# Editing a nanobody against a DUF3617 family protein

The target was a DUF3617 family protein from Alphaproteobacteria, possibly a single domain of it.

Target sequence: MFGQLRPGTWGIRERGEDRARRVCLRSERDLVQLRHRGQSCRRIVIEDNASAATIQYSCGGSGYGRTSIRRESPDLVQLRTDGFDGGAPFSFEAEGRRVGDCR

Starting nanobody (VHH): EVQLVESGGGLVQTGGSLRLSCTASGSISRFAFMGWYRQVPGTQYELVAGILSFGVTYYEDSVKGRFTISRDNAKNTLYLQMNSLKPEDTGMYYCAGALFGTSALSWGQGTQVTVSS

Predicted starting complex, target first:
């Protein structure tokens, strides 16, 4: 699935929020680890096909997560992520859309 | 609205065991997260144990190896098995859960656990 996404800057908008966060998509973890950005975490592929992926990740004592991503086009994904961040649970859906090149 | 009702609290001696139950009025498979929080008087709520919809568990360091969280989707029930109880485990224990798509918690009314010397 991730090889079907165009690299570049992506806007990630959580459901219910007006503003999108920007991320440079250099690797799959940039979309997978939205609440654990920049951390080197172990990843387990639960599913990965042409249109969808589900990745579970573990950052040791700092957190766990599972992210499901459905690709609608090379520039558009719908994602859901659930997990813990330092003992605080999170669960949200977001839309990711490519908006340009990385700087 | 999903209601959560705890049971199984009580008075127990140091070294004893209790099993807390939390029954939901609807399907617990709708929760992305469920957990047990405790409050010691004069302190904030503390997550003691949690479980994600995909089975990954969390335990506070002070209860690791003594407490086990589990759930039974068929019975819509979350459990906390508490072994080797200590006086420091005394507190009000609350069942809480977050539905998929939100981090907002639904809370039960709590069950008292008292561990005597």
């Amino acid at each position: 699935m991730f090889g079907q996404l165009r690299p570049g800057t992506w806007g990630i908008r959580e459901r219910g929020e007006d503003r999108a966060r920007r991320v440079c998509l250099r690797s799959e973890r940039d979309l997978v680890q939205l609440r654990h950005r920049g951390q080197s975490c172990r990843r387990i592929v639960i599913e990965d096909n042409a249109s969808a992926a589900t990745i579970q990740y573990s950052c040791g004592g700092s957190g766990y997560g599972r992210t499901s991503i459905r690709r609608e086009s090379p520039d558009l994904v719908q994602l859901r992520t659930d997990g813990f961040d330092g003992g605080a649970p999170f669960s949200f859906e977001a839309e990711g859309r490519r908006v340009g090149d990385c700087r | 609205e999903v209601q959560l009702v705890e049971s199984g609290g009580g008075l127990v001696q140091t070294g004893g065991s209790l099993r807390l139950s939390c029954t939901a009025s609807g399907s617990i498979s709708r929760f992305a997260f469920m957990g047990w929080y405790r409050q010691v008087p004069g302190t904030q709520y503390e997550l003691v144990a949690g479980i994600l919809s995909f089975g990954v568990t969390y335990y506070e360091d002070s209860v690791k190896g003594r407490f086990t969280i589990s759930r039974d989707n068929a019975k819509n029930t979350l459990y906390l098995q508490m072994n080797s109880l200590k006086p420091e485990d005394t507190g009000m224990y609350y069942c809480a859960g977050a539905l998929f798509g939100t981090s907002a918690l639904s809370w039960g009314q709590g069950t008292q656990v008292t561990v005597s010397s």

Residues are numbered sequentially along each chain, without an antibody numbering scheme. All structures and binding changes here were computed, and none was measured at the bench.

The starting design lay across the target's strands. In CDR1, A32 met target D82, and F33 met target F84 and P89. In CDR2, L52 covered target G83 and F84, S53 hydrogen-bonded to target R66, F54 rested against target Q56 and R66, and V56 touched target Y64. Binder Y58 and framework residue L47 both reached target F84 and G87. In CDR3, F100 lay against target R80 and D82, while G101, T102 and S103 formed hydrogen bonds with target S91.

## Round 1: A98->L

Binder A98, in CDR3, had no consistent contact with the target. Replacing it with leucine was predicted to strengthen binding greatly. L98 reached target P89 and F90, and this added nonpolar contact probably outweighed the loss of binder L47's contact with target G87 and binder T102's backbone hydrogen bond with target S91. The variant became the current lead.

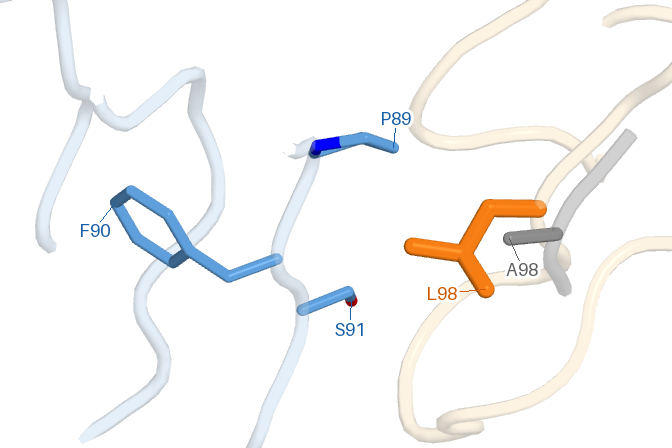
A98->L near target P89, F90 and S91, with the old side chain in gray, the new one in orange and target residues in blue. In every panel, a dashed line is a polar contact in that particular model; the discussion ignores those that don't recur across predictions.

## Round 2: F54->H

In the current lead, F54 of CDR2 lay against target Q56, G65 and R66. Histidine here gave a large predicted loss and was not kept. H54 touched target Y64 and R66, and binder L52 also reached Y64, but the binder's A32 lost target D82 and its S53 lost the hydrogen bond to R66. The smaller, more polar ring may have covered this surface less well.

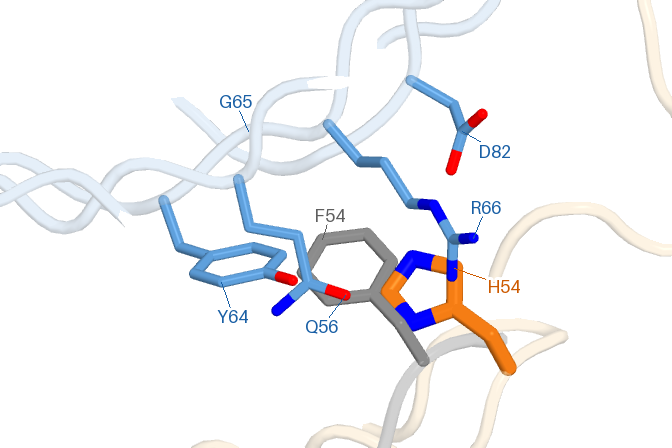
F54->H with target Q56, Y64, G65, R66 and D82.

## Round 3: L52->T

L52, also in CDR2, covered target G83 and F84. The edit to threonine was computed to be strongly unfavorable and was dropped. The complex could not be modelled with confidence, so no new contacts could be read. Glycine leaves room for a partner's side chain, and short, polar threonine plausibly filled that room poorly.

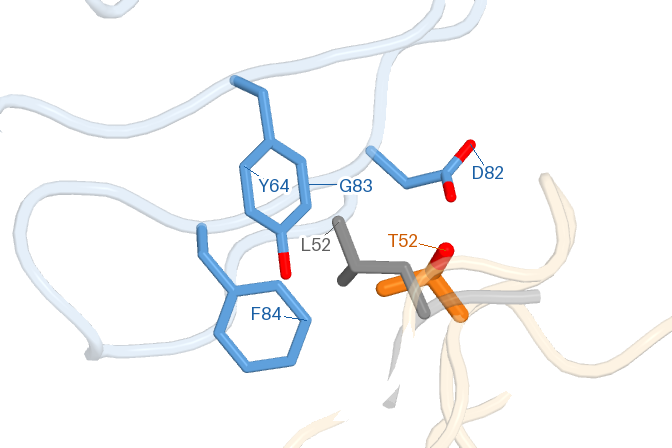
L52->T with target Y64, D82, G83 and F84.

## Round 4: F33->M

F33 in CDR1 touched target F84 and P89. Methionine was predicted to weaken binding, so phenylalanine stayed. M33 kept both partners and binder L98 gained target S91, but binder S53 lost its hydrogen bond to target R66. A flexible chain may have braced the interface less well than a rigid ring.

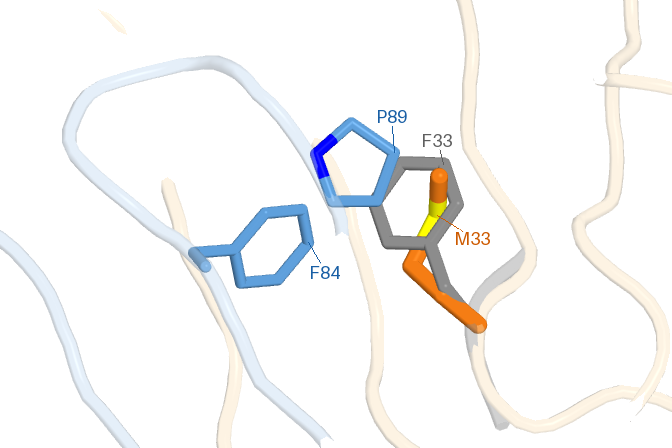
F33->M with target F84 and P89.

## Round 5: L105->A

L105 in CDR3 only grazed target P89. Trimming it to alanine was predicted to be strongly deleterious, and the current lead stood. A105 made no lasting target contact, while binder L98 picked up target S91. These small shifts did not explain the size of the loss; L105 may have supported the shape of CDR3.

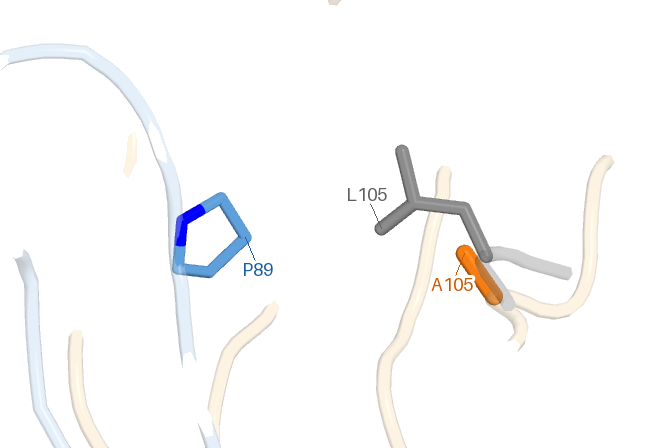
L105->A with target P89.

## Round 6: F54->I

Isoleucine replaced the CDR2 ring that lay against target Q56, G65 and R66. A large predicted loss followed, and the edit was set aside. No reliable binding arrangement emerged. Isoleucine is nonpolar but has no flat face, which suggested that hydrophobicity alone was insufficient here.

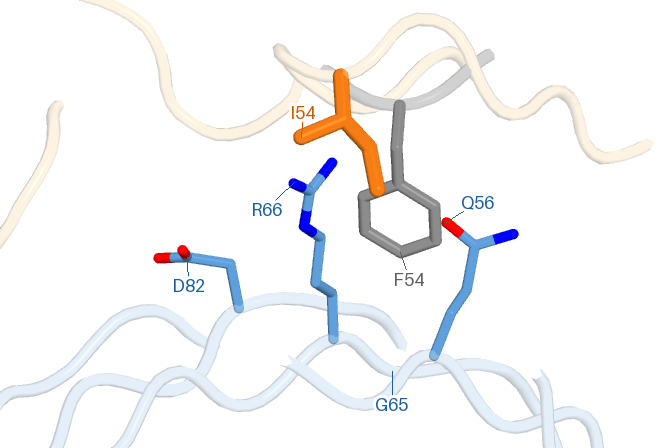
F54->I with target Q56, G65, R66 and D82.

## Round 7: F100->D

F100 in CDR3 rested against target D82 in the current lead. Aspartate was computed to be highly unfavorable and was not adopted. D100 formed a salt bridge with target R80, but its negative charge also sat close to that of D82, and binder S53 lost its hydrogen bond to target R66. Repulsion and the missing ring probably cost more than the salt bridge returned.

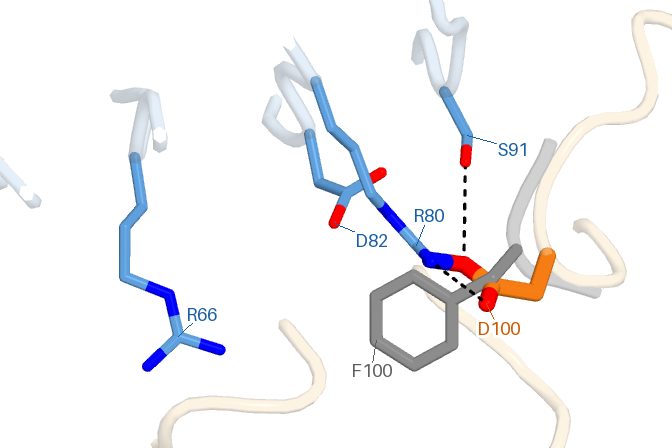
F100->D with target R66, R80, D82 and S91.

## Round 8: F54->L

Binder F54, in contact with target Q56, G65 and R66, was changed to leucine. This was predicted to weaken binding sharply, and F54 was retained. The placement of the nanobody was too uncertain to interpret. Leucine branches farther from the backbone than isoleucine, so their shared result pointed toward a need for the ring itself.

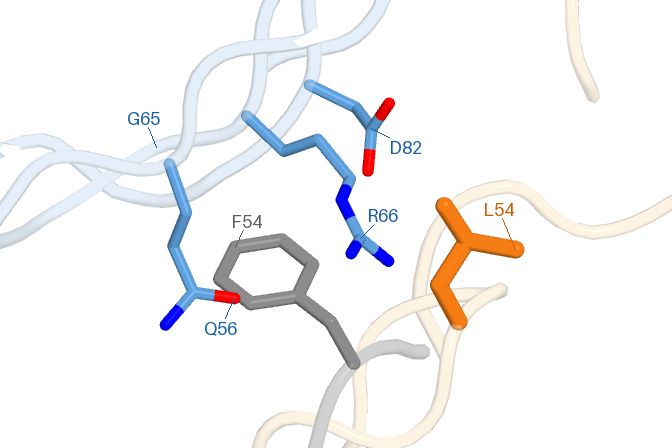
F54->L with target Q56, G65, R66 and D82.

## Round 9: T102->S

T102 in CDR3 made only glancing contact with target S91. Serine was predicted to be neutral, leaving the current lead in place. S102 brushed S91 in the same way, so threonine's extra methyl group apparently contributed little.

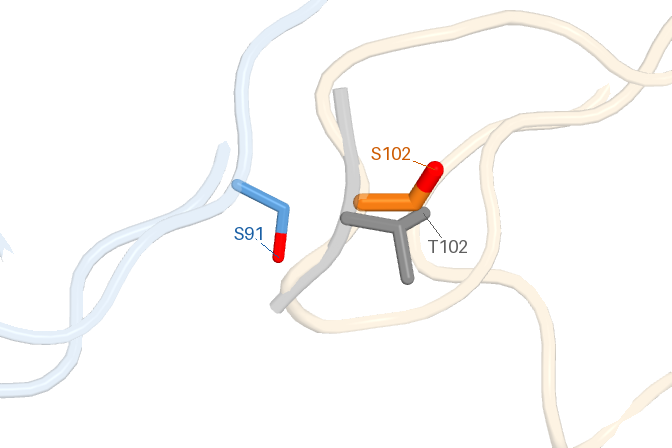
T102->S with target S91.

## Round 10: F54->K

Lysine took the place of binder F54, beside target Q56, G65 and R66. The edit was predicted to be severely deleterious and was discarded. It yielded no trustworthy complex. A positive charge near R66 could have been unwelcome, but uncharged replacements had also fared badly, making the missing phenyl ring the simpler explanation.

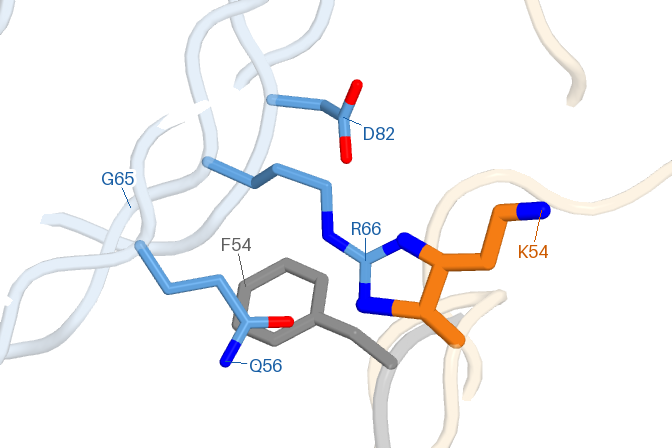
F54->K with target Q56, G65, R66 and D82.

## Round 11: T102->R

Binder T102, lightly touching target S91, was changed to arginine. Predicted binding was essentially unchanged, and threonine stayed. R102 also just skimmed S91. With both a small polar residue and a long charged one tolerated, this side chain probably lay outside the tightly fitted part of the interface.

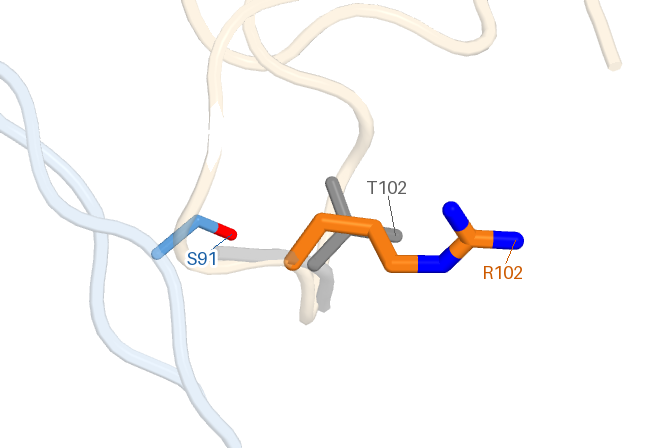
T102->R with target S91.

## Round 12: Y58->I

Y58, at the end of CDR2, touched target F84 in the current lead. Isoleucine produced a large predicted gain. I58 contacted both target Y64 and F84, and binder S53 gained a hydrogen bond to target D82, although binder F33 lost contact with F84. The compact, branched side chain may have fitted the two target rings better and let CDR2 settle. This variant, which also carried A98->L, became the current lead.

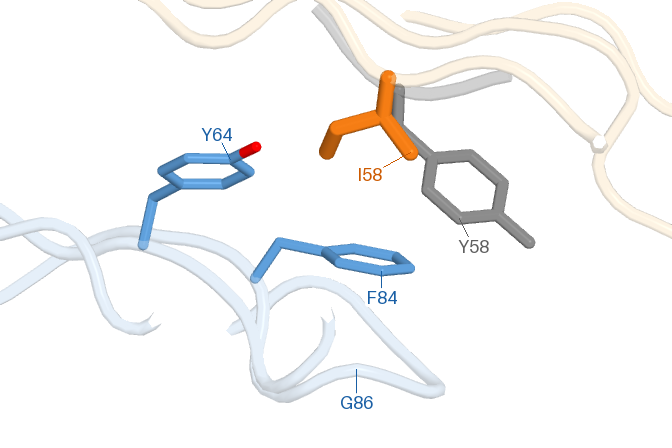
Y58->I with target Y64, F84 and G86.

## Round 13: I58->Q

Binder I58, which touched target Y64 and F84, was replaced by glutamine. The change was computed to be unfavorable and was not carried forward. Q58 reached only F84. Binder F33 regained F84, but binder L47 lost it, and binder S53 lost its hydrogen bond to target D82. A flexible, polar side chain seemed a poorer match for these aromatic neighbors.

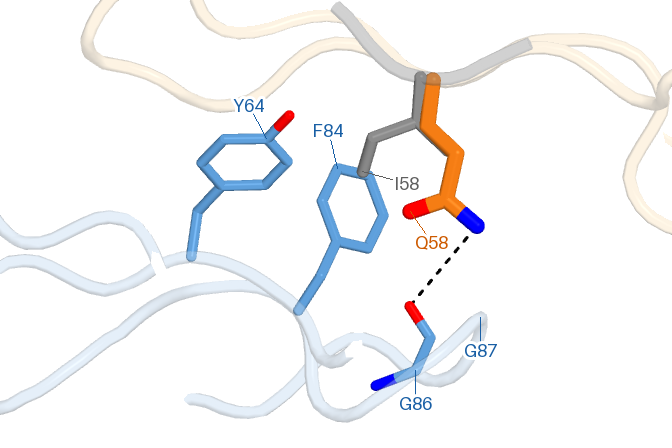
I58->Q with target Y64, F84, G86 and G87.

## Round 14: I58->F

Phenylalanine was tried in place of binder I58, against target Y64 and F84. The result was a predicted loss, so isoleucine remained. F58 touched both rings and binder F33 regained F84, yet the hydrogen bond from binder S53 to target D82 disappeared. Reaching Y64 was evidently not enough; side-chain shape probably affected how the rest of CDR2 sat.

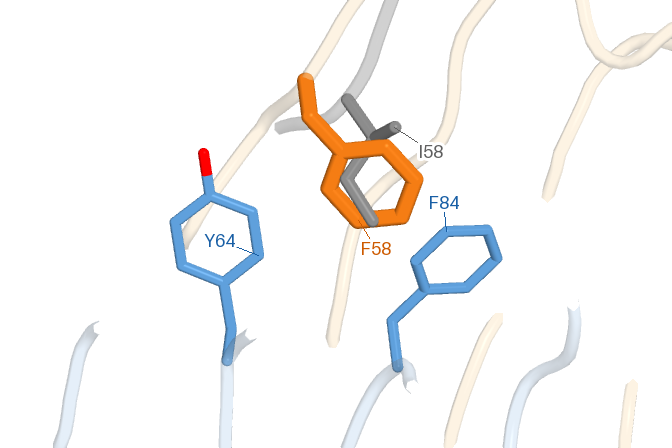
I58->F with target Y64 and F84.

## Round 15: I58->W

Binder I58, the neighbor of target Y64 and F84, was enlarged to tryptophan. This was predicted to weaken binding, and the current lead was kept. W58 touched only F84; once again binder F33 regained F84 and binder S53 lost its bond to target D82. Of the residues tried at binder position 58, only isoleucine came with that bond, consistent with a preference for a compact nonpolar shape.

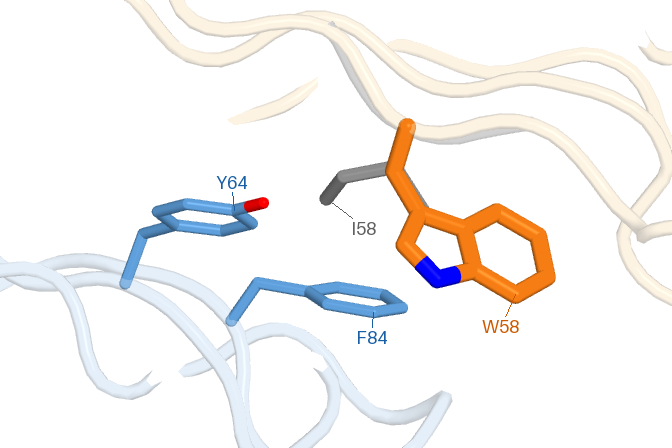
I58->W with target Y64 and F84.

## Round 16: F54->R

In the current lead, binder F54 contacted target Q56, Y64, G65, R66 and G83. Arginine was computed to be very unfavorable and was rejected. The prediction gave no dependable position for the nanobody. Although arginine has a flat tip, it is flexible and charged, and it presumably could not replace a phenyl ring lying over the target's glycines and alongside R66.

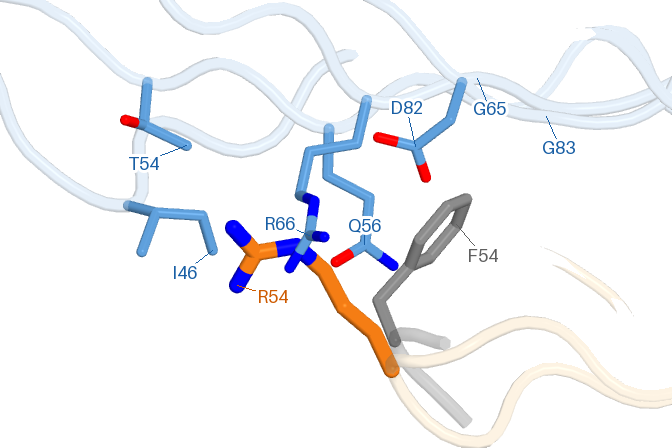
F54->R laid onto the earlier design's pose, with target Q56, G65, R66, D82 and G83.

## The resulting design

The best design overall combined A98->L and Y58->I. It showed a large predicted gain over the start, and its interface was modelled with confidence.

Final sequence: EVQLVESGGGLVQTGGSLRLSCTASGSISRFAFMGWYRQVPGTQYELVAGILSFGVTIYEDSVKGRFTISRDNAKNTLYLQMNSLKPEDTGMYYCAGLLFGTSALSWGQGTQVTVSS

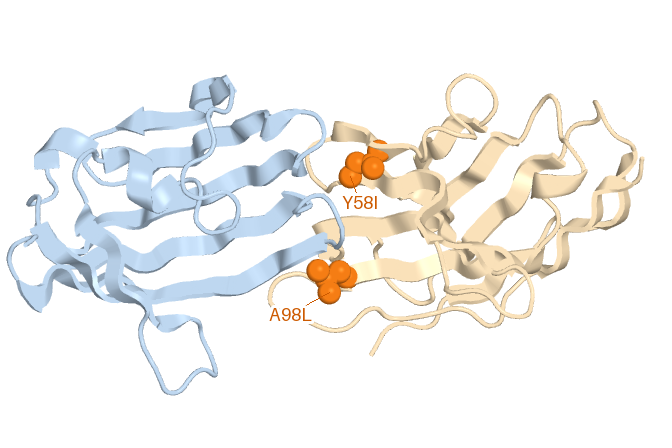
The whole final complex, with the target in pale blue, the binder in pale orange and the side chains that differ from the start as orange spheres.

## What this target wants from a binder

The predictions favored nonpolar side chains of specific shapes across the target's strands. In CDR2, they favored phenylalanine at binder position 54, over target Q56, Y64, G65, R66 and G83; leucine at 52, against target Y64, G83 and F84; and compact isoleucine at 58, against Y64 and F84. Around target P89, they favored a ring at binder position 33 and leucine at 98, which also reached target F90. They also favored keeping binder F100 beside target D82, and binder L105 despite its slight contact.

The best model included hydrogen bonds from binder S53 to target R66 and D82, and a backbone hydrogen bond from binder G101 to target S91, though neither binder residue was edited. Binder position 102 tolerated both serine and arginine.

The predictions argued against smaller, aliphatic or charged replacements for binder F54, shortening binder L52 or L105, methionine at 33, and aromatic or polar replacements for binder I58. They also disfavored a negative charge beside target D82, even when it formed a salt bridge with target R80.